Interviewer: How does a nanobody grip a site where aromatic and aliphatic side chains lie among asparagines and loop backbone, so that oily surface must be covered without stranding polar groups? That is the problem posed by the bromodomain of Bromodomain-containing factor 1 from Saccharomyces cerevisiae.

The target is PQNPIPKHQQKHALLAIKAVKRLKDARPFLQPVDPVKLDIPFYFNYIKRPMDLSTIERKLNVGAYEVPEQITEDFNLMVNNSIKFNGPNAGISQMARNIQASFEKHMLNM

The starting nanobody is DVQLVESGGGLVQAGGSLRLSCAASGFSISDYLMYWGRQAPGKGREWVSGINVIDGIKAYASSVKGRFTISRDNAKNTLYLQMNNLKPEDTALYYCAKLDSTGYITTYWGQGTQVTVSS

Designer: Every structure and every effect on binding here comes from computation, and none from experiment. Numbering runs sequentially along each chain, with no antibody scheme. Each step mutates the incumbent, the best nanobody so far, and is compared with it.

Interviewer: What comes of methionine in place of Tyr35 in CDR1, with isoleucine in place of Ser101 in CDR3?

Designer: The starting design has no reliable placement on the target, so neither old residue has assignable contacts. The pair is predicted to be damaging. The variant is also unplaced, leaving no structural explanation.

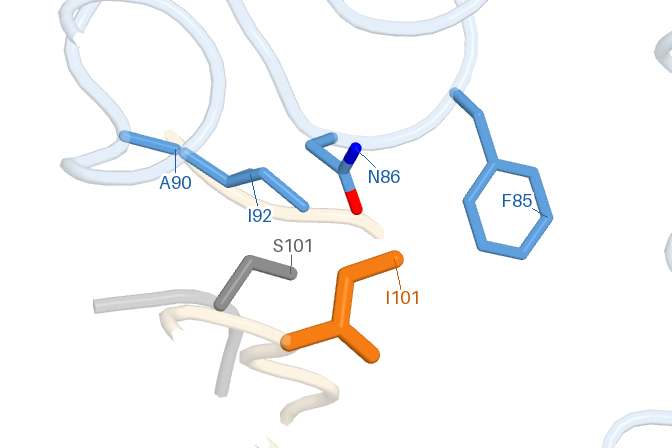
Isoleucine (orange) in place of Ser101 (gray), with target Phe85, Asn86, Ala90 and Ile92 in blue. In every panel, a dashed line is a polar contact in that particular model; only those that persist from model to model count as bonds in the text.

Interviewer: And histidine in place of Val53 in CDR2, with tryptophan in place of Tyr104 in CDR3?

Designer: Again the old contacts are unknown. These mutations are predicted to be tolerated, without gain. The larger rings bring no definite binding mode, and the starting design stays.

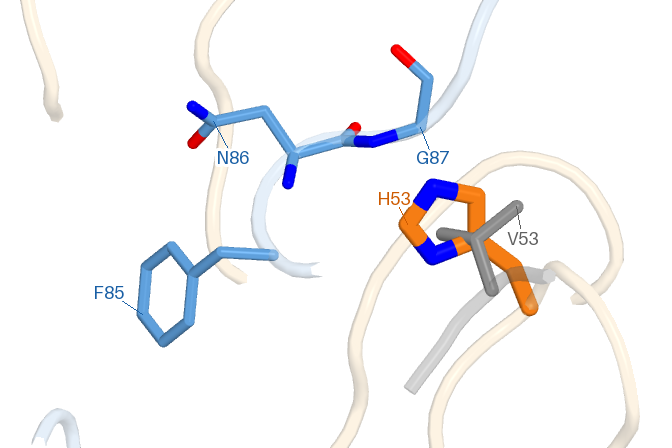
Histidine in place of Val53, with target Phe85, Asn86 and Gly87.

Interviewer: What about tyrosine in place of Leu33 in CDR1, and phenylalanine in place of Gly103 in CDR3?

Designer: Neither old residue has known partners. The step is predicted to be tolerated but neutral, so it is not kept. Adding these two aromatics together leaves the docking uncertain.

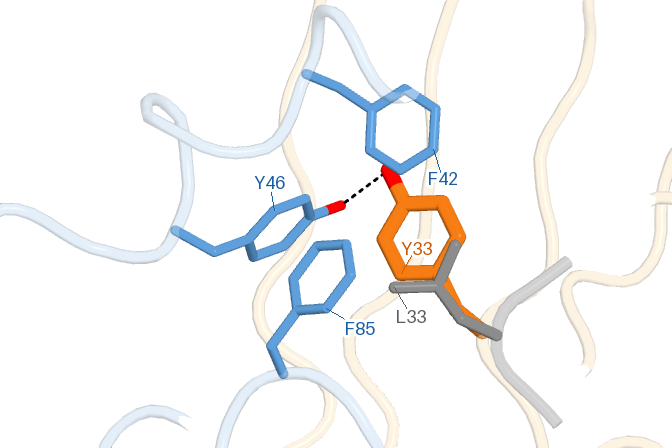
Tyrosine in place of Leu33, with target Phe42, Tyr46 and Phe85.

Interviewer: Suppose CDR2 takes asparagine in place of Val53 and leucine in place of Ala59?

Designer: Their original contacts are likewise undefined. Predicted binding is about the same: the pair is tolerated, the placement stays unresolved and the incumbent stands.

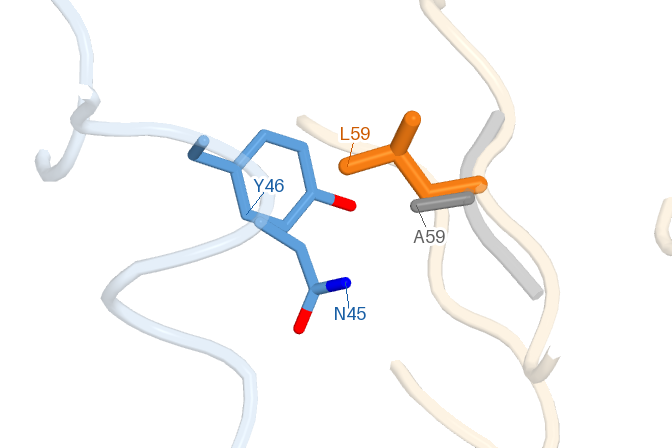
Leucine in place of Ala59, with target Asn45 and Tyr46.

Interviewer: How about proline in place of Val53, with serine in place of Thr102 in CDR3?

Designer: There are no trustworthy contacts for either old residue. This step is predicted to be advantageous, and both mutations carry forward. The nanobody now has a definite placement, with Pro53 against target Gly87 and Ser102 grazing target Gly91. Proline may stiffen CDR2 into a shape that fits the target loop, though its contribution cannot be separated from the serine's.

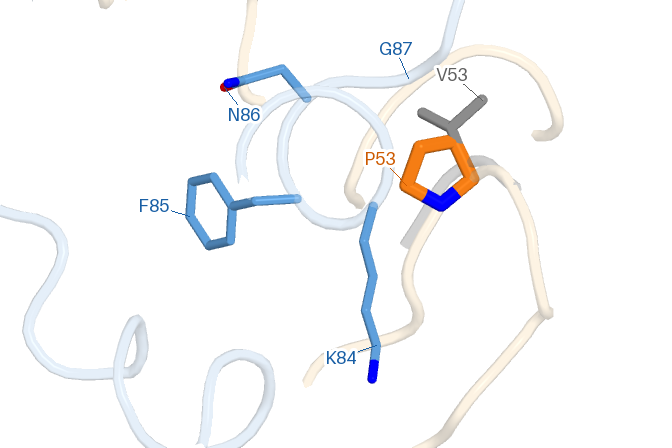
Proline in place of Val53, with target Lys84, Phe85, Asn86 and Gly87.

Interviewer: What does glutamine in place of Ser101 do?

Designer: In the incumbent, this serine rests against target Asn86 and hydrogen bonds to it. The mutation is predicted to be severely damaging, and the docking becomes uncertain. Glutamine can hydrogen bond too, but is probably too long for the space a small hydroxyl fills.

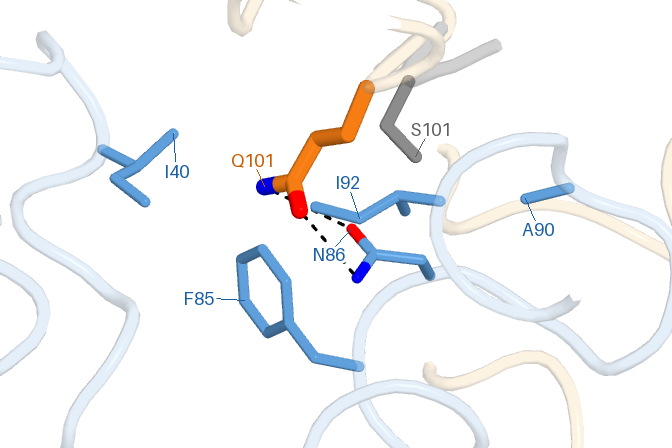
Glutamine in place of Ser101, with target Ile40, Phe85, Asn86, Ala90 and Ile92.

Interviewer: And methionine in place of Ile51 in CDR2, with asparagine in place of Gly103?

Designer: Ile51 makes a backbone hydrogen bond to target Tyr46, while Gly103 brushes target Ile92. Together the mutations are predicted to be damaging, with no dependable placement. Either might disturb the shape of its loop, and the blame cannot be divided.

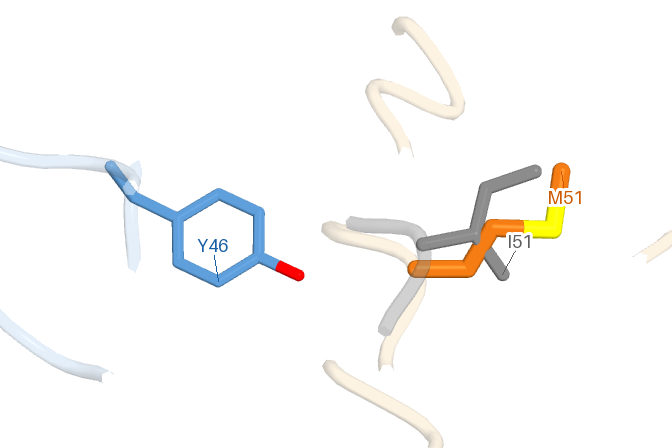
Methionine in place of Ile51, with target Tyr46.

Interviewer: What about valine in place of Ile54?

Designer: That CDR2 isoleucine lies against target Ile83, Gly87 and Pro88. Shortening it is predicted to be damaging, and the complex is no longer well defined. Valine keeps the branching, so the missing carbon may be needed to reach the target loop.

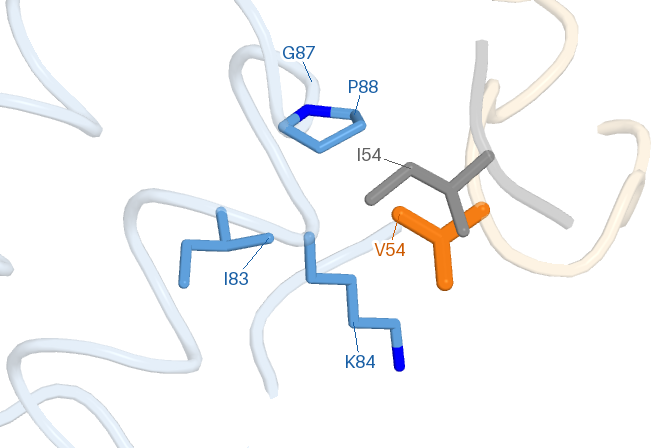
Valine in place of Ile54, with target Ile83, Lys84, Gly87 and Pro88.

Interviewer: How does aspartate in place of Ser101 fare?

Designer: It replaces the hydroxyl that sits against target Asn86. The predicted effect is strongly damaging, and no clear binding mode survives. Aspartate is shorter than glutamine but still larger than serine, and burying its charge would probably add a further cost.

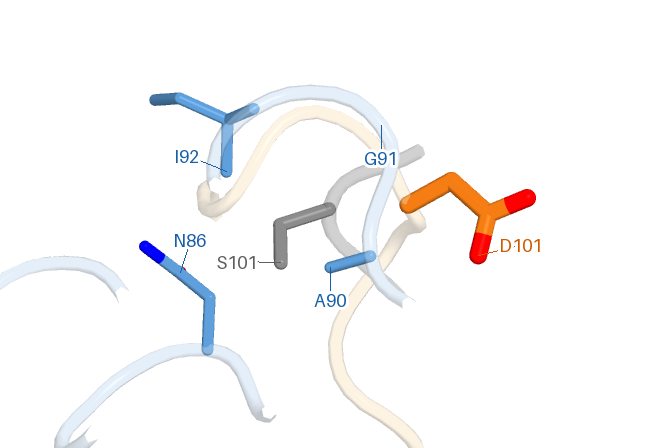
Aspartate in place of Ser101, with target Asn86, Ala90, Gly91 and Ile92.

Interviewer: And glycine in place of Ala59?

Designer: The alanine, at the end of CDR2, touches target Asn45 and Tyr46. Removing its methyl group is predicted to be damaging and leaves the nanobody's position in doubt. Lost packing and a looser backbone are both plausible causes.

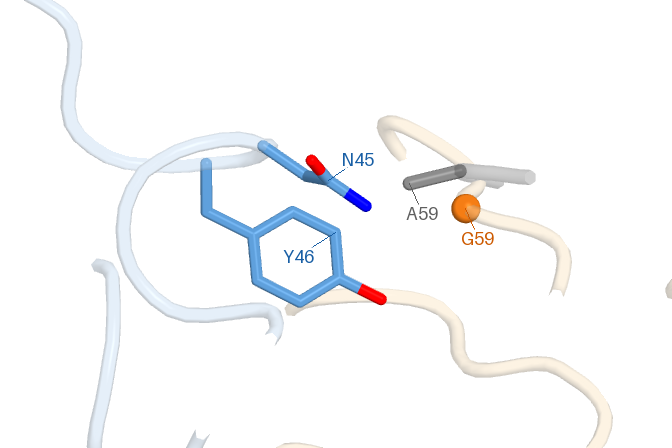
Glycine in place of Ala59, with target Asn45 and Tyr46.

Interviewer: What happens with tyrosine in place of Leu33, this time alongside glutamate in place of Asp55 in CDR2?

Designer: Leu33 sits among target Phe42, Tyr46 and Phe85, and Asp55 only just reaches target Lys84. The pair is predicted to be highly advantageous and gives the new incumbent. Tyr33 keeps those aromatic neighbours and adds a hydrogen bond to target Tyr46, while Glu55 still only grazes the lysine.

Elsewhere, Pro53 gains target Phe85 and Asn86, and binder Ile57 forms a backbone hydrogen bond to target Tyr46. Binder Trp47, Ile54 and Ile105 lose their packing with target Asn45, Ile83 and Leu38, respectively. A ring with a polar tip seems well suited to this aromatic cluster, but the glutamate may contribute. The same tyrosine brought no gain when paired with Phe103 in the starting design, so any benefit appears to depend on context.

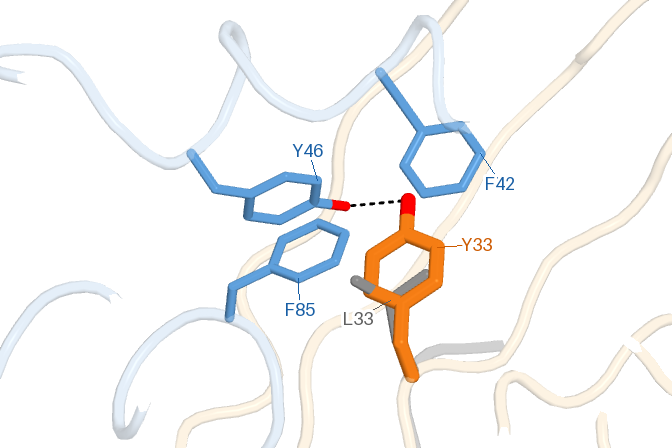
Tyrosine in place of Leu33, with target Phe42, Tyr46 and Phe85.

Interviewer: What about proline in place of Gly103?

Designer: The glycine now makes only glancing contact with target Pro28 and Met95. Proline is predicted to be advantageous and is kept. It nestles against target Pro28, Ile92 and Met95. Binder Ser102 gains a hydrogen bond to the backbone of target Gly91, and Ile105 recovers target Leu38, although Ile57 loses its backbone bond to target Tyr46. The compact ring probably covers this nonpolar patch while steadying CDR3.

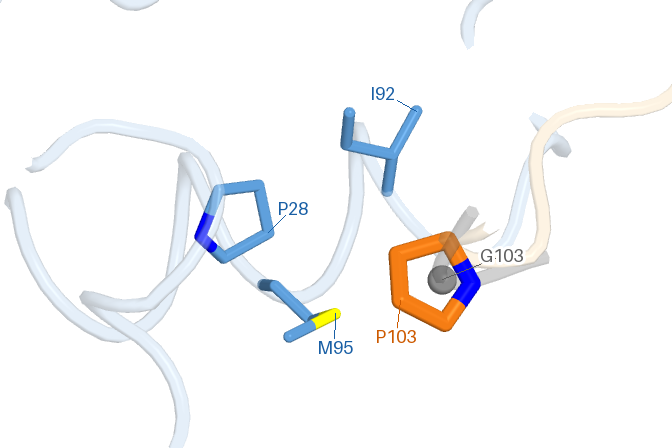
Proline in place of Gly103, with target Pro28, Ile92 and Met95.

Interviewer: And leucine in place of Tyr33, with glycine in place of Glu55?

Designer: Tyr33 occupies the aromatic cluster and bonds to target Tyr46; Glu55 skims target Lys84. This step is predicted to be very damaging. Leucine retains the aromatic neighbours without the hydrogen bond, and Gly55 has no stable partner. Pro53 loses target Phe85 and Asn86, and Ile57 loses target Tyr46, though Ile54 picks up target Ile83 and Lys84. The missing hydroxyl and a more flexible CDR2 could both matter.

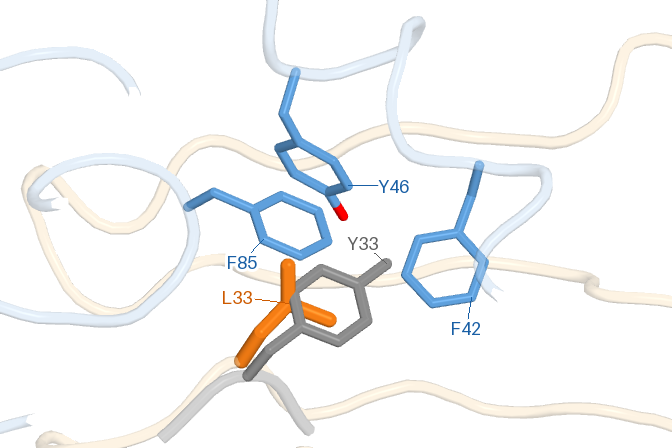
Leucine in place of Tyr33, with target Phe42, Tyr46 and Phe85.

Interviewer: What follows from leucine in place of Pro53, with threonine in place of Leu99 in CDR3?

Designer: Pro53 lies along target Phe85, Asn86 and Gly87, and Leu99 meets target Phe42 and Phe85. The combination is predicted to be severely damaging, with no reliable docking. It may both relax CDR2 and thin the hydrophobic cover over the phenylalanines, but neither effect is isolated.

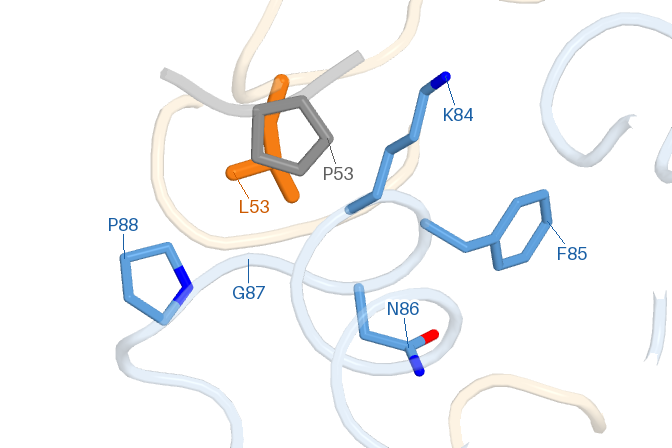
Leucine in place of Pro53, with the target stretch from Lys84 to Pro88.

Interviewer: How about glutamate in place of Asp31 in CDR1, with glycine in place of Glu55?

Designer: Both old residues are peripheral: Asp31 brushes target Asn86, Gly87 and Asn89, and Glu55 brushes target Lys84. The predicted outcome is strongly damaging. Glu31 keeps the light contacts, while Gly55 holds none steadily. Binder Pro53, Leu99 and Pro103 lose packing with target Asn86, Phe42 and Pro28, respectively. Both steps containing Gly55 fare badly, which suggests a role in loop shape, although that mutation never appears alone.

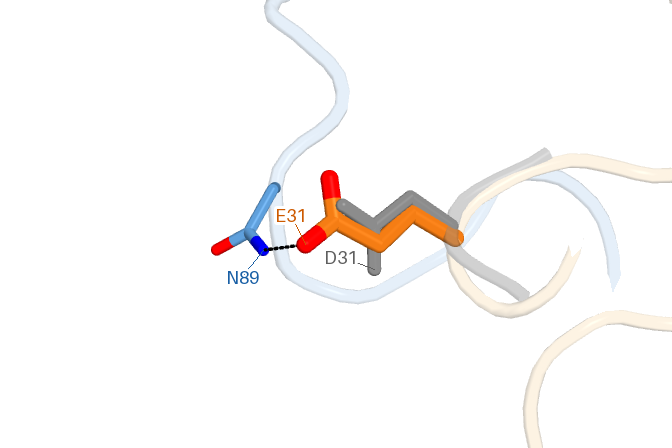
Glutamate in place of Asp31, with target Asn89.

Interviewer: Suppose CDR2 has aspartate in place of Asn52 and valine in place of Ala59?

Designer: Asn52 leans on target Tyr46 and hydrogen bonds to the backbone of target Lys84. Ala59 touches target Asn45 and Tyr46, with a backbone hydrogen bond to the latter. These mutations are predicted to be highly damaging, and the placement becomes unclear. Aspartate lacks the amide donor that a backbone carbonyl would need, and valine may crowd the tyrosine; either could be responsible.

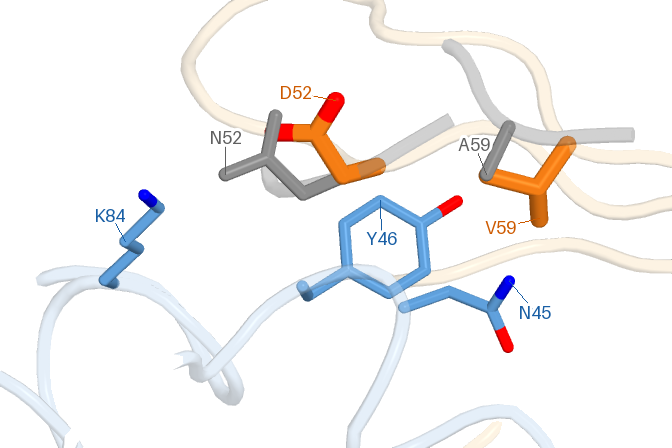
Valine in place of Ala59 and aspartate in place of Asn52, with target Asn45, Tyr46 and Lys84.

Interviewer: What does aspartate in place of Gly50 do?

Designer: This CDR2 glycine makes a backbone hydrogen bond to target Tyr46. Aspartate is predicted to be very damaging, leaving no convincing complex. There is probably little room for a charged side chain beside the target's aromatic rings.

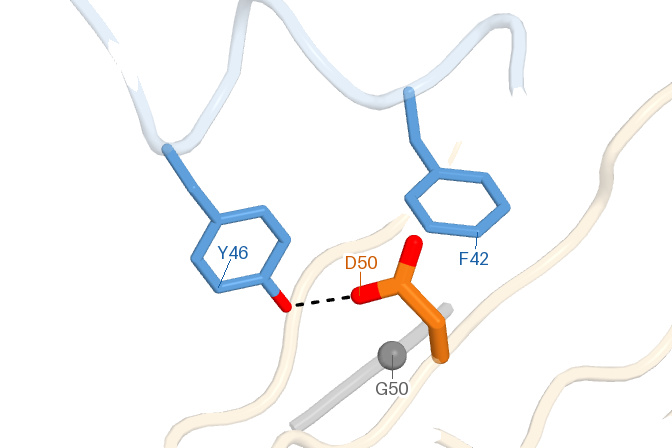
Aspartate in place of Gly50, with target Phe42 and Tyr46.

Interviewer: And arginine in place of Glu55, with valine in place of Ser101?

Designer: Glu55 lightly touches target Lys84. Ser101 fits against target Asn86 and Ile92, hydrogen bonding to the first and pairing backbone to backbone with the second. The step is predicted to be severely damaging, with the docking unresolved. Valine trades the hydroxyl for branched bulk, consistent with the other losses at this position, but arginine might also repel the lysine.

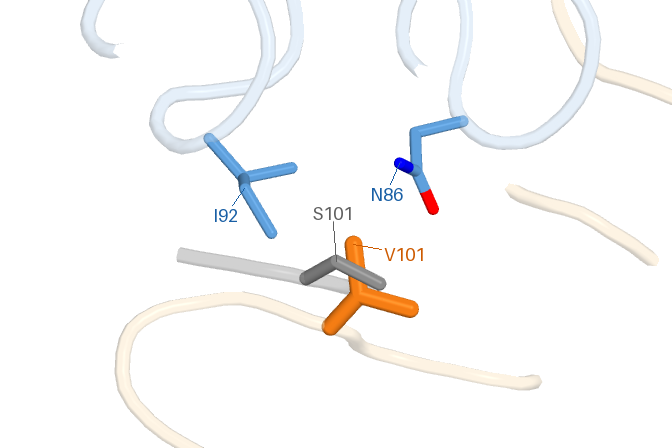
Valine in place of Ser101, with target Asn86 and Ile92.

Interviewer: Which design is best overall?

Designer: The incumbent carrying Tyr33, Pro53, Glu55, Ser102 and Pro103, which has a well-defined modelled interface and is predicted to bind far better than the start.

Its sequence is DVQLVESGGGLVQAGGSLRLSCAASGFSISDYYMYWGRQAPGKGREWVSGINPIEGIKAYASSVKGRFTISRDNAKNTLYLQMNNLKPEDTALYYCAKLDSSPYITTYWGQGTQVTVSS

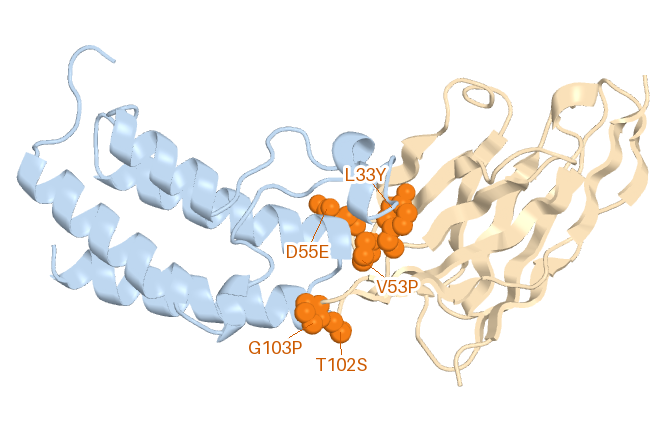
The final complex, with the target pale blue, the nanobody pale orange and side chains that differ from the start as orange spheres.

Interviewer: So what does this target want from a binder?

Designer: The predictions favor covering the target's Phe42, Tyr46 and Phe85 with hydrophobic groups while supplying hydrogen bonds to that tyrosine. Binder Tyr33 does both, supported by packing from Tyr35, Trp47, Ile57 and Leu99, and by backbone bonds from the small Gly50 and Ala59.

Along the target stretch from Lys84 to Pro88, they favor the binder's Asn52 amide, rigid Pro53, full-length Ile54 and small Ser101 hydroxyl. Binder Pro103 suits the nonpolar patch of target Pro28, Ile92 and Met95, with Ser102 bonding to the target backbone and Ile105 covering target Leu38 and Ile40.

Single mutations argue against glutamine or aspartate for binder Ser101, aspartate for Gly50, and trimming Ile54 or Ala59. Paired mutations warn, less certainly, against glycine for Glu55 and against giving up Tyr33, Asn52 or Pro53. Overall, the predictions favor firm loops, close nonpolar packing and small, uncharged residues where the two proteins come closest.